Designing an antibody Fv against ribosomal protein bL21

The surface this antibody covers is a patch of strands and neighbouring loops, rich in charged side chains, on large ribosomal subunit protein bL21 from Chloroflexota. All structures and outcomes here are computed, and only experiments could confirm the estimated effects on binding.

The target, possibly one domain of the protein: MKKDLYAIIETGGKQYKVSPGDKVEVDFLNVGNGKDVELEKVLFIADSGDQIIGKPVVEKAKVTATCLEESKGEKVIVFKYKNKVRYRRKKGHRQLFSKLEIRDIIKPDGKAMSKPKKAKATAGGNS

The starting Fv: VH: EVQLVESGGGLVQPGGSLRLSCAASGFTFSDYGMSWVRQAPGKGLEWVANILRLGTTTYYLDSLKGRFTISRDNAKNSLYLQMNSLRAEDTAVYYCARKDSNGKGYLDPWGQGTLVTVSS VL: DIQMTQSPSSLSASVGDRVTITCRASQGNSKRLAWYQQKPGKAPKLLLYAASTLQSGVPSRFSGSGSGTDFTLTISSLQPEDFATYYCQQEYNFLFTFGQGTKVEIK

Modelled complex:
């Protein structure tokens, strides 16, 4: 029986299915490259047969992440349609995003769901 | 100039409690995770706890869970370590350290440390 | 939990020697590995991060390499001020682990 471990989060009005280790592009969060991110709008958590369903949010749950990269501040200029007048001011259209590495899903009881696996040979360490 | 200054160390009896503080300056404290690391006399470095930049997520060395609590006050640029049920093996210099903001998992800078001695 | 094993536990070398210290992680980690130098009575100082990136202000005689579970710190020409204890450290999902340390003595 294989364990399923994921959460559904909401940010920027969009929903994302995330698991520890995933890399996910979300709408721009403006947190900065390399920074810790805490995503508190958790709608649903699945952990190996246990399910926690938000109403609409799972209270006290969160997803922690590291922001790997963000698009910086570029503005998209929308062309006017009426009167066949069209102009561009800068560059083409670009979607603003934050690329996240998902680190941990934390349940309402405060327990983290991702932990390092034990190595098989560690009992033979030094001393 | 980035500075971390620990305080609150001292002599305490076994079973006692102590609260360490770390005052931060020279950087935007709320942009960084923070860490406590300890070093027993003549021994190596041992990680104690991490706290993420907002103060709502914490991680501990498993053997210290339930006895030690890391916290922060971003309005006061301060990091804390509450240590309860102290034992002789908790005797160490306790360092405050700033986690990187690059996602690379390193500590820079470190404070000078504060000595905690647990002895009858 | 990840364990970090350094070797050797201590060494002596002459000024000008090339020194290599190894760090073996119990679980693979591609890039969240750092090296620190600690002199007696002082706080540790960051030397390298991300296995091989030299921290600002650290002399270029220090270098790092490695991948998977095996990492090295190299001092290409040992200087008198390099007498210290060296630690590796790894991070996995905000959990930190230090190696036991390697004491370097200069003859």
């Amino acid at each position: 029986m294989k364990k399923d471990l994921y959460a559904i989060i909401e940010t920027g009005g969009k929903q994302y299915k995330v698991s520890p280790g995933d890399k996910v592009e979300v709408d721009f969060l403006n947190v900065g490259n390399g920074k810790d991110v805490e995503l508190e709008k958790v709608l649903f958590i699945a952990d190996s047969g246990d399910q926690i369903i938000g109403k609409p949010v799972v209270e006290k749950a969160k997803v922690t992440a590291t922001c790997l990269e963000e698009s910086k501040g570029e503005k998209v200029i929308v062309f006017k349609y009426k009167n066949k007048v069209r102009y561009r001011r800068k560059k083409g259209h670009r979607q603003l995003f934050s690329k996240l590495e998902i680190r941990d899903i934390i349940k309402p009881d405060g327990k983290a769901m991702s932990k390092p696996k034990k190595a098989k040979a560690t009992a033979g360490g030094n001393s | 100039e980035v500075q971390l200054v620990e305080s609150g160390g001292g002599l305490v009896q076994p079973g006692g409690s102590l609260r360490l503080s770390c005052a931060a300056s020279g950087f935007t404290f709320s942009d960084y995770g923070m860490s406590w690391v300890r070093q027993a006399p003549g021994k190596g470095l041992e990680w104690v706890a991490n706290i993420l930049r907002l103060g709502t997520t914490t991680y501990y060395l498993d053997s210290l869970k339930g006895r030690f609590t890391i916290s922060r006050d971003n309005a006061k640029n301060s990091l804390y370590l509450q240590m309860n049920s102290l034992r002789a093996e908790d005797t160490a210099v306790y360092y405050c350290a700033r986690k990187d903001s690059n996602g690379k998992g390193y500590l820079d800078p470190w404070g000078q440390g504060t000595l905690v001695t647990v002895s009858s | 939990d990840i364990q970090m094993t350094q070797s050797p536990s201590s060494l002596s070398a002459s000024v000008g020697d090339r020194v290599t210290i190894t760090c073996r992680a119990s679980q693979g980690n591609s890039k969240r590995l750092a090296w620190y130098q600690q002199k007696p009575g002082k706080a540790p100082k960051l030397l390298l991060y991300a296995a091989s990136t030299l921290q600002s202000g650290v002399p270029s005689r220090f270098s790092g390499s490695g991948s998977g579970t095996d990492f090295t710190l190299t001092i290409s020409s040992l200087q008198p001020e390099d007498f210290a204890t060296y630690y590796c450290q790894q991070e996995y999902n905000f959990l930190f682990t230090f190696g036991q340390g390697t004491k370097v003595e200069i003859k």

Numbering runs sequentially along each chain, and antibody residues are marked VH or VL. Each trial makes one replacement in the template, the best design so far, and is compared with it.

1. What happens with VL R32Y, in CDR-L1? The variant is far inferior by the score. The arginine forms a salt bridge with target E101 and packs against target R103, despite their like charges. Tyrosine removes that repulsion but cannot keep the bridge, and no reliable pose emerges. The starting design remains the template.

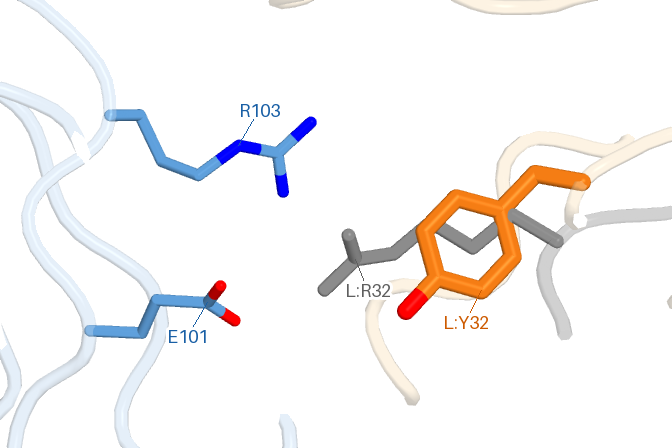
VL R32Y beside target E101 and R103, with the old side chain gray, the new one orange and target residues blue. Here and below, any dashes link polar atoms that lie close in one sampled model; a bond that most other predictions lack is treated as absent in the text.

2. How does VH R53P fare in CDR-H2? By the score it is inferior, and it is dropped. The arginine hydrogen-bonds to the backbone of target D36. Proline has no hydrogen to donate and also constrains the loop. Either could matter, but the variant's placement is too uncertain to tell.

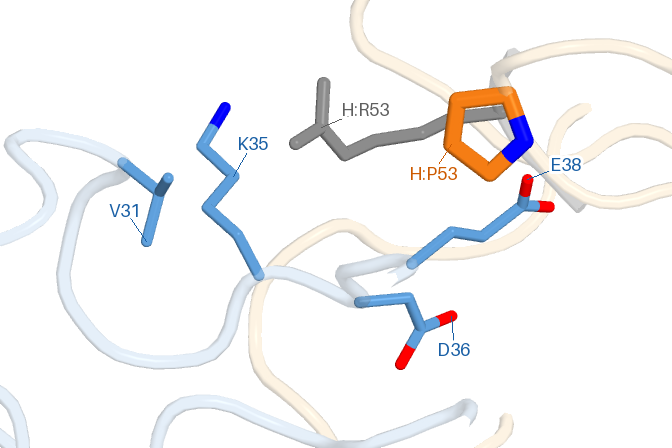
VH R53P with target V31, K35, D36 and E38.

3. What does VH G33H do in CDR-H1? It proves inferior by the score and is not kept. The glycine makes no consistent target contact, so no side-chain bond is sacrificed. A ring may crowd the site, although without a dependable pose that is conjecture.

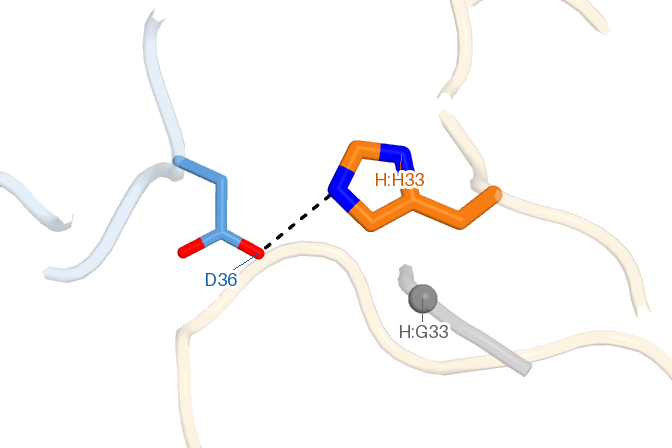
VH G33H with target D36.

4. What about histidine, in VL R32H? The score finds this inferior, so arginine stays. Shorter and mostly uncharged, histidine is probably a poor substitute in the salt bridge to target E101. The complex cannot be modelled with confidence.

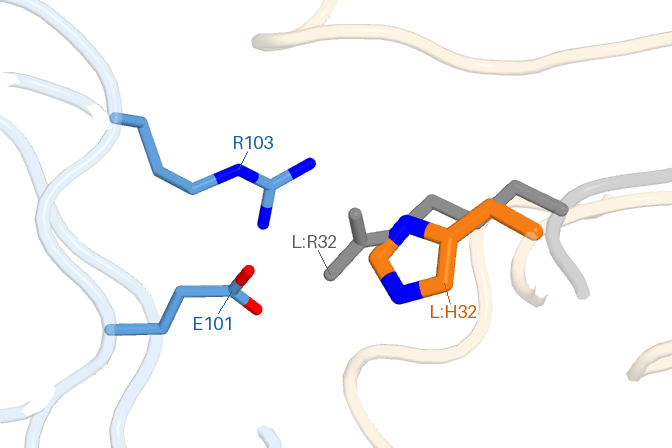
VL R32H with target E101 and R103.

5. Where does VH Y59R, in CDR-H2, lead? To a design far inferior by the score, which is set aside. The tyrosine only grazes target T64, D104 and I106. Arginine could in principle pair with the aspartate, yet no convincing pose appears. Such faint contacts do not explain so large a loss.

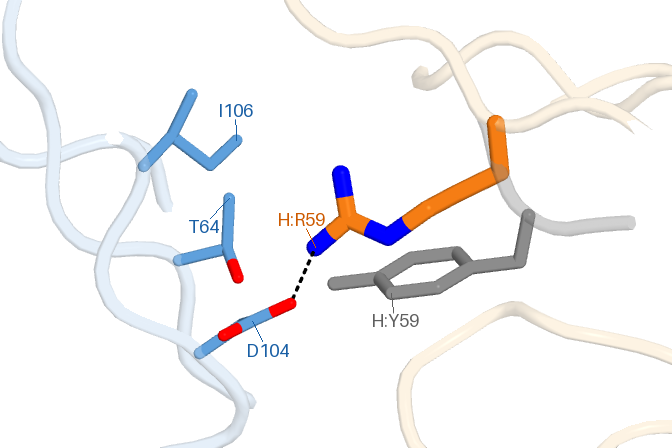
VH Y59R with target T64, D104 and I106.

6. What follows from VH L52Y, also in CDR-H2? The result is far inferior by the score, and the template stands. Leucine rests against target D36, whereas the tyrosine variant has no trustworthy placement. Tyrosine brings both a ring and a hydroxyl, and this trial alone cannot separate their effects.

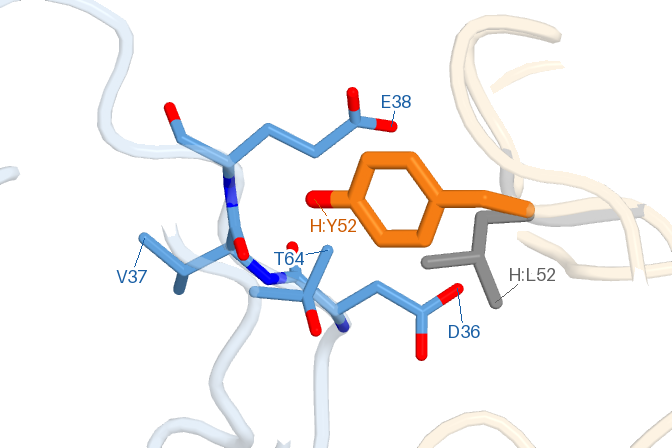
VH L52Y laid onto the template's pose, with target D36, V37, E38 and T64.

7. And the same exchange two positions along, VH L54Y? This too is far inferior by the score and is discarded. Leucine just brushes target E38. The larger side chain may not fit beside that glutamate, but the pose is too doubtful to show it.

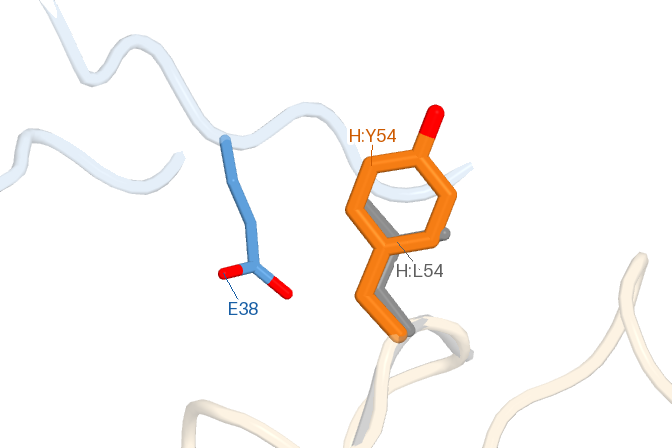
VH L54Y laid onto the template's pose, with target E38.

8. What comes of VH S101A, in CDR-H3? By the score it is about level with the template. The pose shifts, yet alanine skims target N33, G34 and K35 just as serine does, suggesting that the hydroxyl contributes little here. Serine is retained.

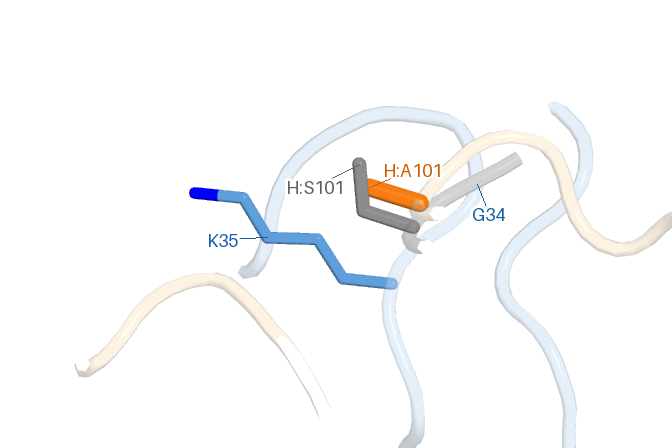
VH S101A with target G34 and K35.

9. How does a different aromatic, VH Y59W, compare? It is far inferior by the score and is not adopted. No reliable pose remains to replace tyrosine's light touch on target T64, D104 and I106. Since arginine also fares badly, the position may need tyrosine's particular shape or its hydroxyl.

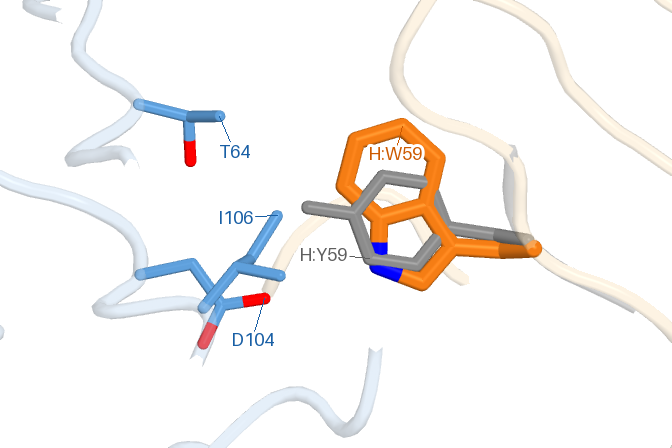
VH Y59W laid onto the template's pose, with target T64, D104 and I106.

10. What if the charge is conserved, with VL R32K? The variant is far inferior by the score, and the template is unchanged. Lysine could form a salt bridge, yet its pose is uncertain. Taken with tyrosine and histidine, this suggests that the site needs arginine's reach and flat guanidinium group, which can pair with target E101 while lying against target R103.

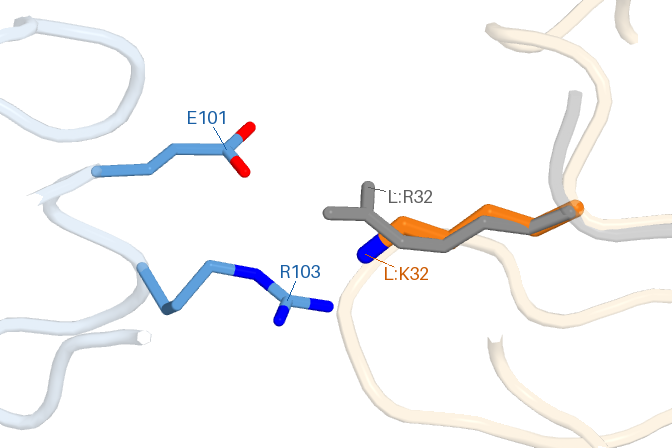
VL R32K laid onto the template's pose, with target E101 and R103.

11. What is the effect of VH L52F? It is superior by the score and becomes the template. Where leucine packs only on target D36, phenylalanine covers target D36, E38 and T64, although VH D31 stops packing on target K35. The broader coverage probably explains the gain. Tyrosine differs only by a hydroxyl, so its poor showing likely reflects that group rather than the ring.

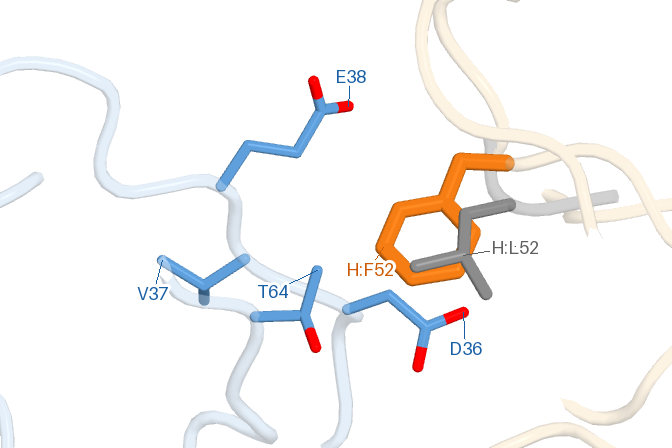
VH L52F with target D36, V37, E38 and T64.

12. What does one extra methylene do, in VH D31E of CDR-H1? The score rates it superior, and it joins VH F52 in the template. The aspartate by now has only marginal contact with target K35. Glutamate makes a salt bridge with that lysine and a hydrogen bond through its own backbone, while VH R53 gains packing on the same residue. The longer side chain seems to bring the charge within reach.

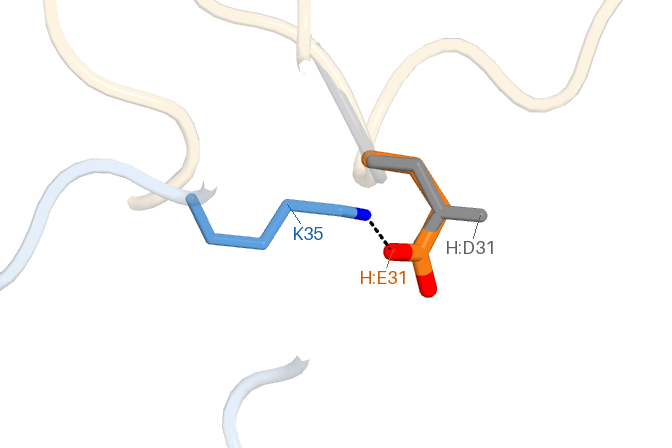
VH D31E with target K35.

13. How does VH L54S turn out? Superior by the score, it is carried forward. Serine turns leucine's glancing contact with target E38 into a hydrogen bond. The pose shifts, bringing VH R53 near the like charge of target K35, apparently at a tolerable cost. Set against the tyrosine result, this suggests that the glutamate suits a hydroxyl on a short side chain.

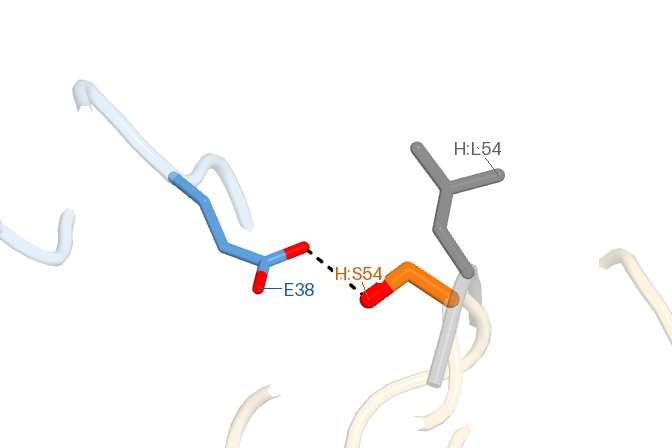
VH L54S with target E38.

14. What happens when CDR-L3 takes VL L95R? The design is superior by the score and takes over as the template. In the preceding template, leucine has no lasting target contact, whereas arginine forms a salt bridge with target D104. As the pose shifts, VH Y59 packs on target D104 and VL F94 on target A65, while VH S101 loses packing on target K35. The new charge pair and the added packing may both contribute.

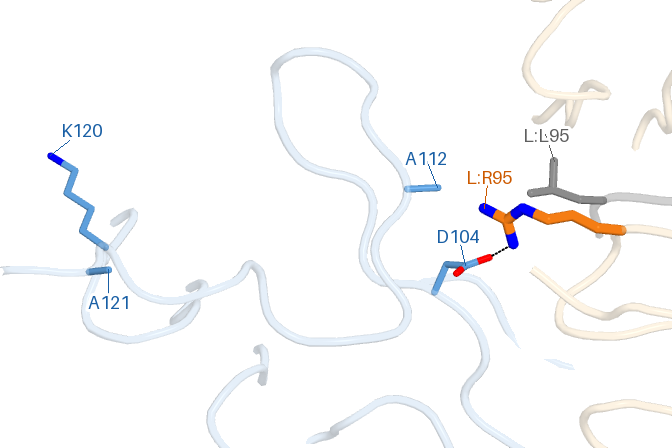
VL L95R with target D104, A112, K120 and A121.

15. What does VH G33H do in this altered setting? It comes out far inferior by the score, so glycine stays. Glycine barely meets target D36, while histidine packs on it and hydrogen-bonds to it. VH K99 gains a salt bridge to target D36, VH T56 a hydrogen bond to target K62, and VH S101 a backbone hydrogen bond to target K35. VH R53 also leaves that lysine's like charge. However, VH E31 loses both its bonds to target K35. That may outweigh the gains, though histidine's earlier setback, before VH E31 was present, hints that its bulk is itself a problem.

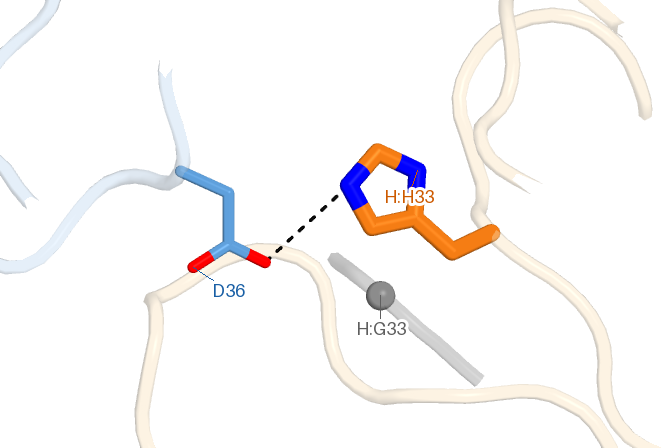
VH G33H with target D36.

16. How does VL F94S, in CDR-L3, perform? By the score it is far inferior, and phenylalanine is kept. The ring lies against target D36, T64, A65 and R103, whereas serine only grazes the last. VH R53 also loses its packing, backbone hydrogen bond and salt bridge with target D36, and a new bridge from VH K99 to that aspartate evidently does not compensate. The ring appears to support contacts across both chains.

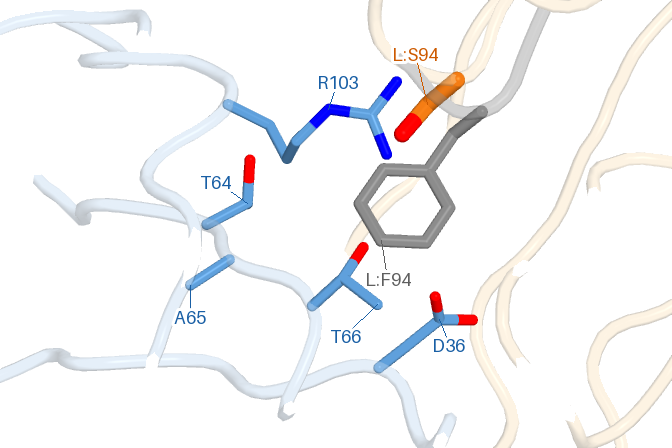
VL F94S with target D36, T64, A65, T66 and R103.

The best design overall comes from trial 14 and carries VH D31E, VH L52F, VH L54S and VL L95R. It is far superior to the start by the score, and its interface is predicted with confidence.

Its sequences are: VH: EVQLVESGGGLVQPGGSLRLSCAASGFTFSEYGMSWVRQAPGKGLEWVANIFRSGTTTYYLDSLKGRFTISRDNAKNSLYLQMNSLRAEDTAVYYCARKDSNGKGYLDPWGQGTLVTVSS VL: DIQMTQSPSSLSASVGDRVTITCRASQGNSKRLAWYQQKPGKAPKLLLYAASTLQSGVPSRFSGSGSGTDFTLTISSLQPEDFATYYCQQEYNFRFTFGQGTKVEIK

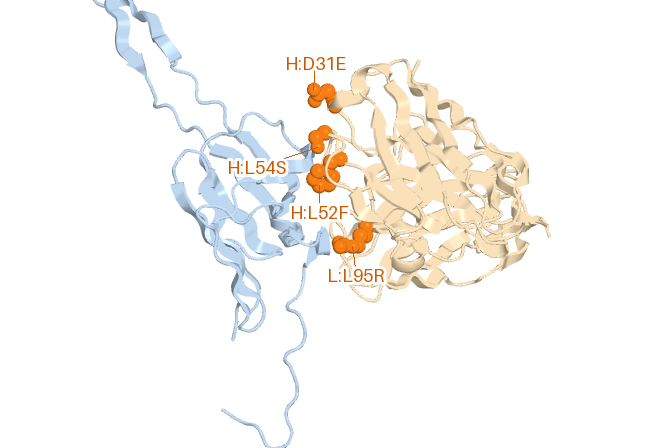
The whole final complex, with the target pale blue, the binder pale orange and side chains that differ from the start as orange spheres.

So what does this target want from a binder? The predictions favor two phenylalanines, VH F52 and VL F94, packed around target D36 and T64, with well-matched charges nearby. These pair VH E31 with target K35, VH R53 with target D36, VL R32 with target E101, VL E91 with target R103, and VL R95 with target D104. Small hydroxyl side chains suit target E38, which hydrogen-bonds to VH S54, T56 and T57. VH Y59 offers hydrogen bonds to target T64 and D104, and the backbone of VH G103 meets that of target G34. Of these, VL E91 and VH T56, T57 and G103 are never varied, so their importance rests on modelled contacts alone.

The predictions disfavor tyrosine at VH 52 or 54, histidine at VH 33, proline at VH 53, serine at VL 94, and every substitute tried for VL R32 or VH Y59. Side-chain length and shape appear to matter here as much as charge, and a new contact is worth judging by what it displaces.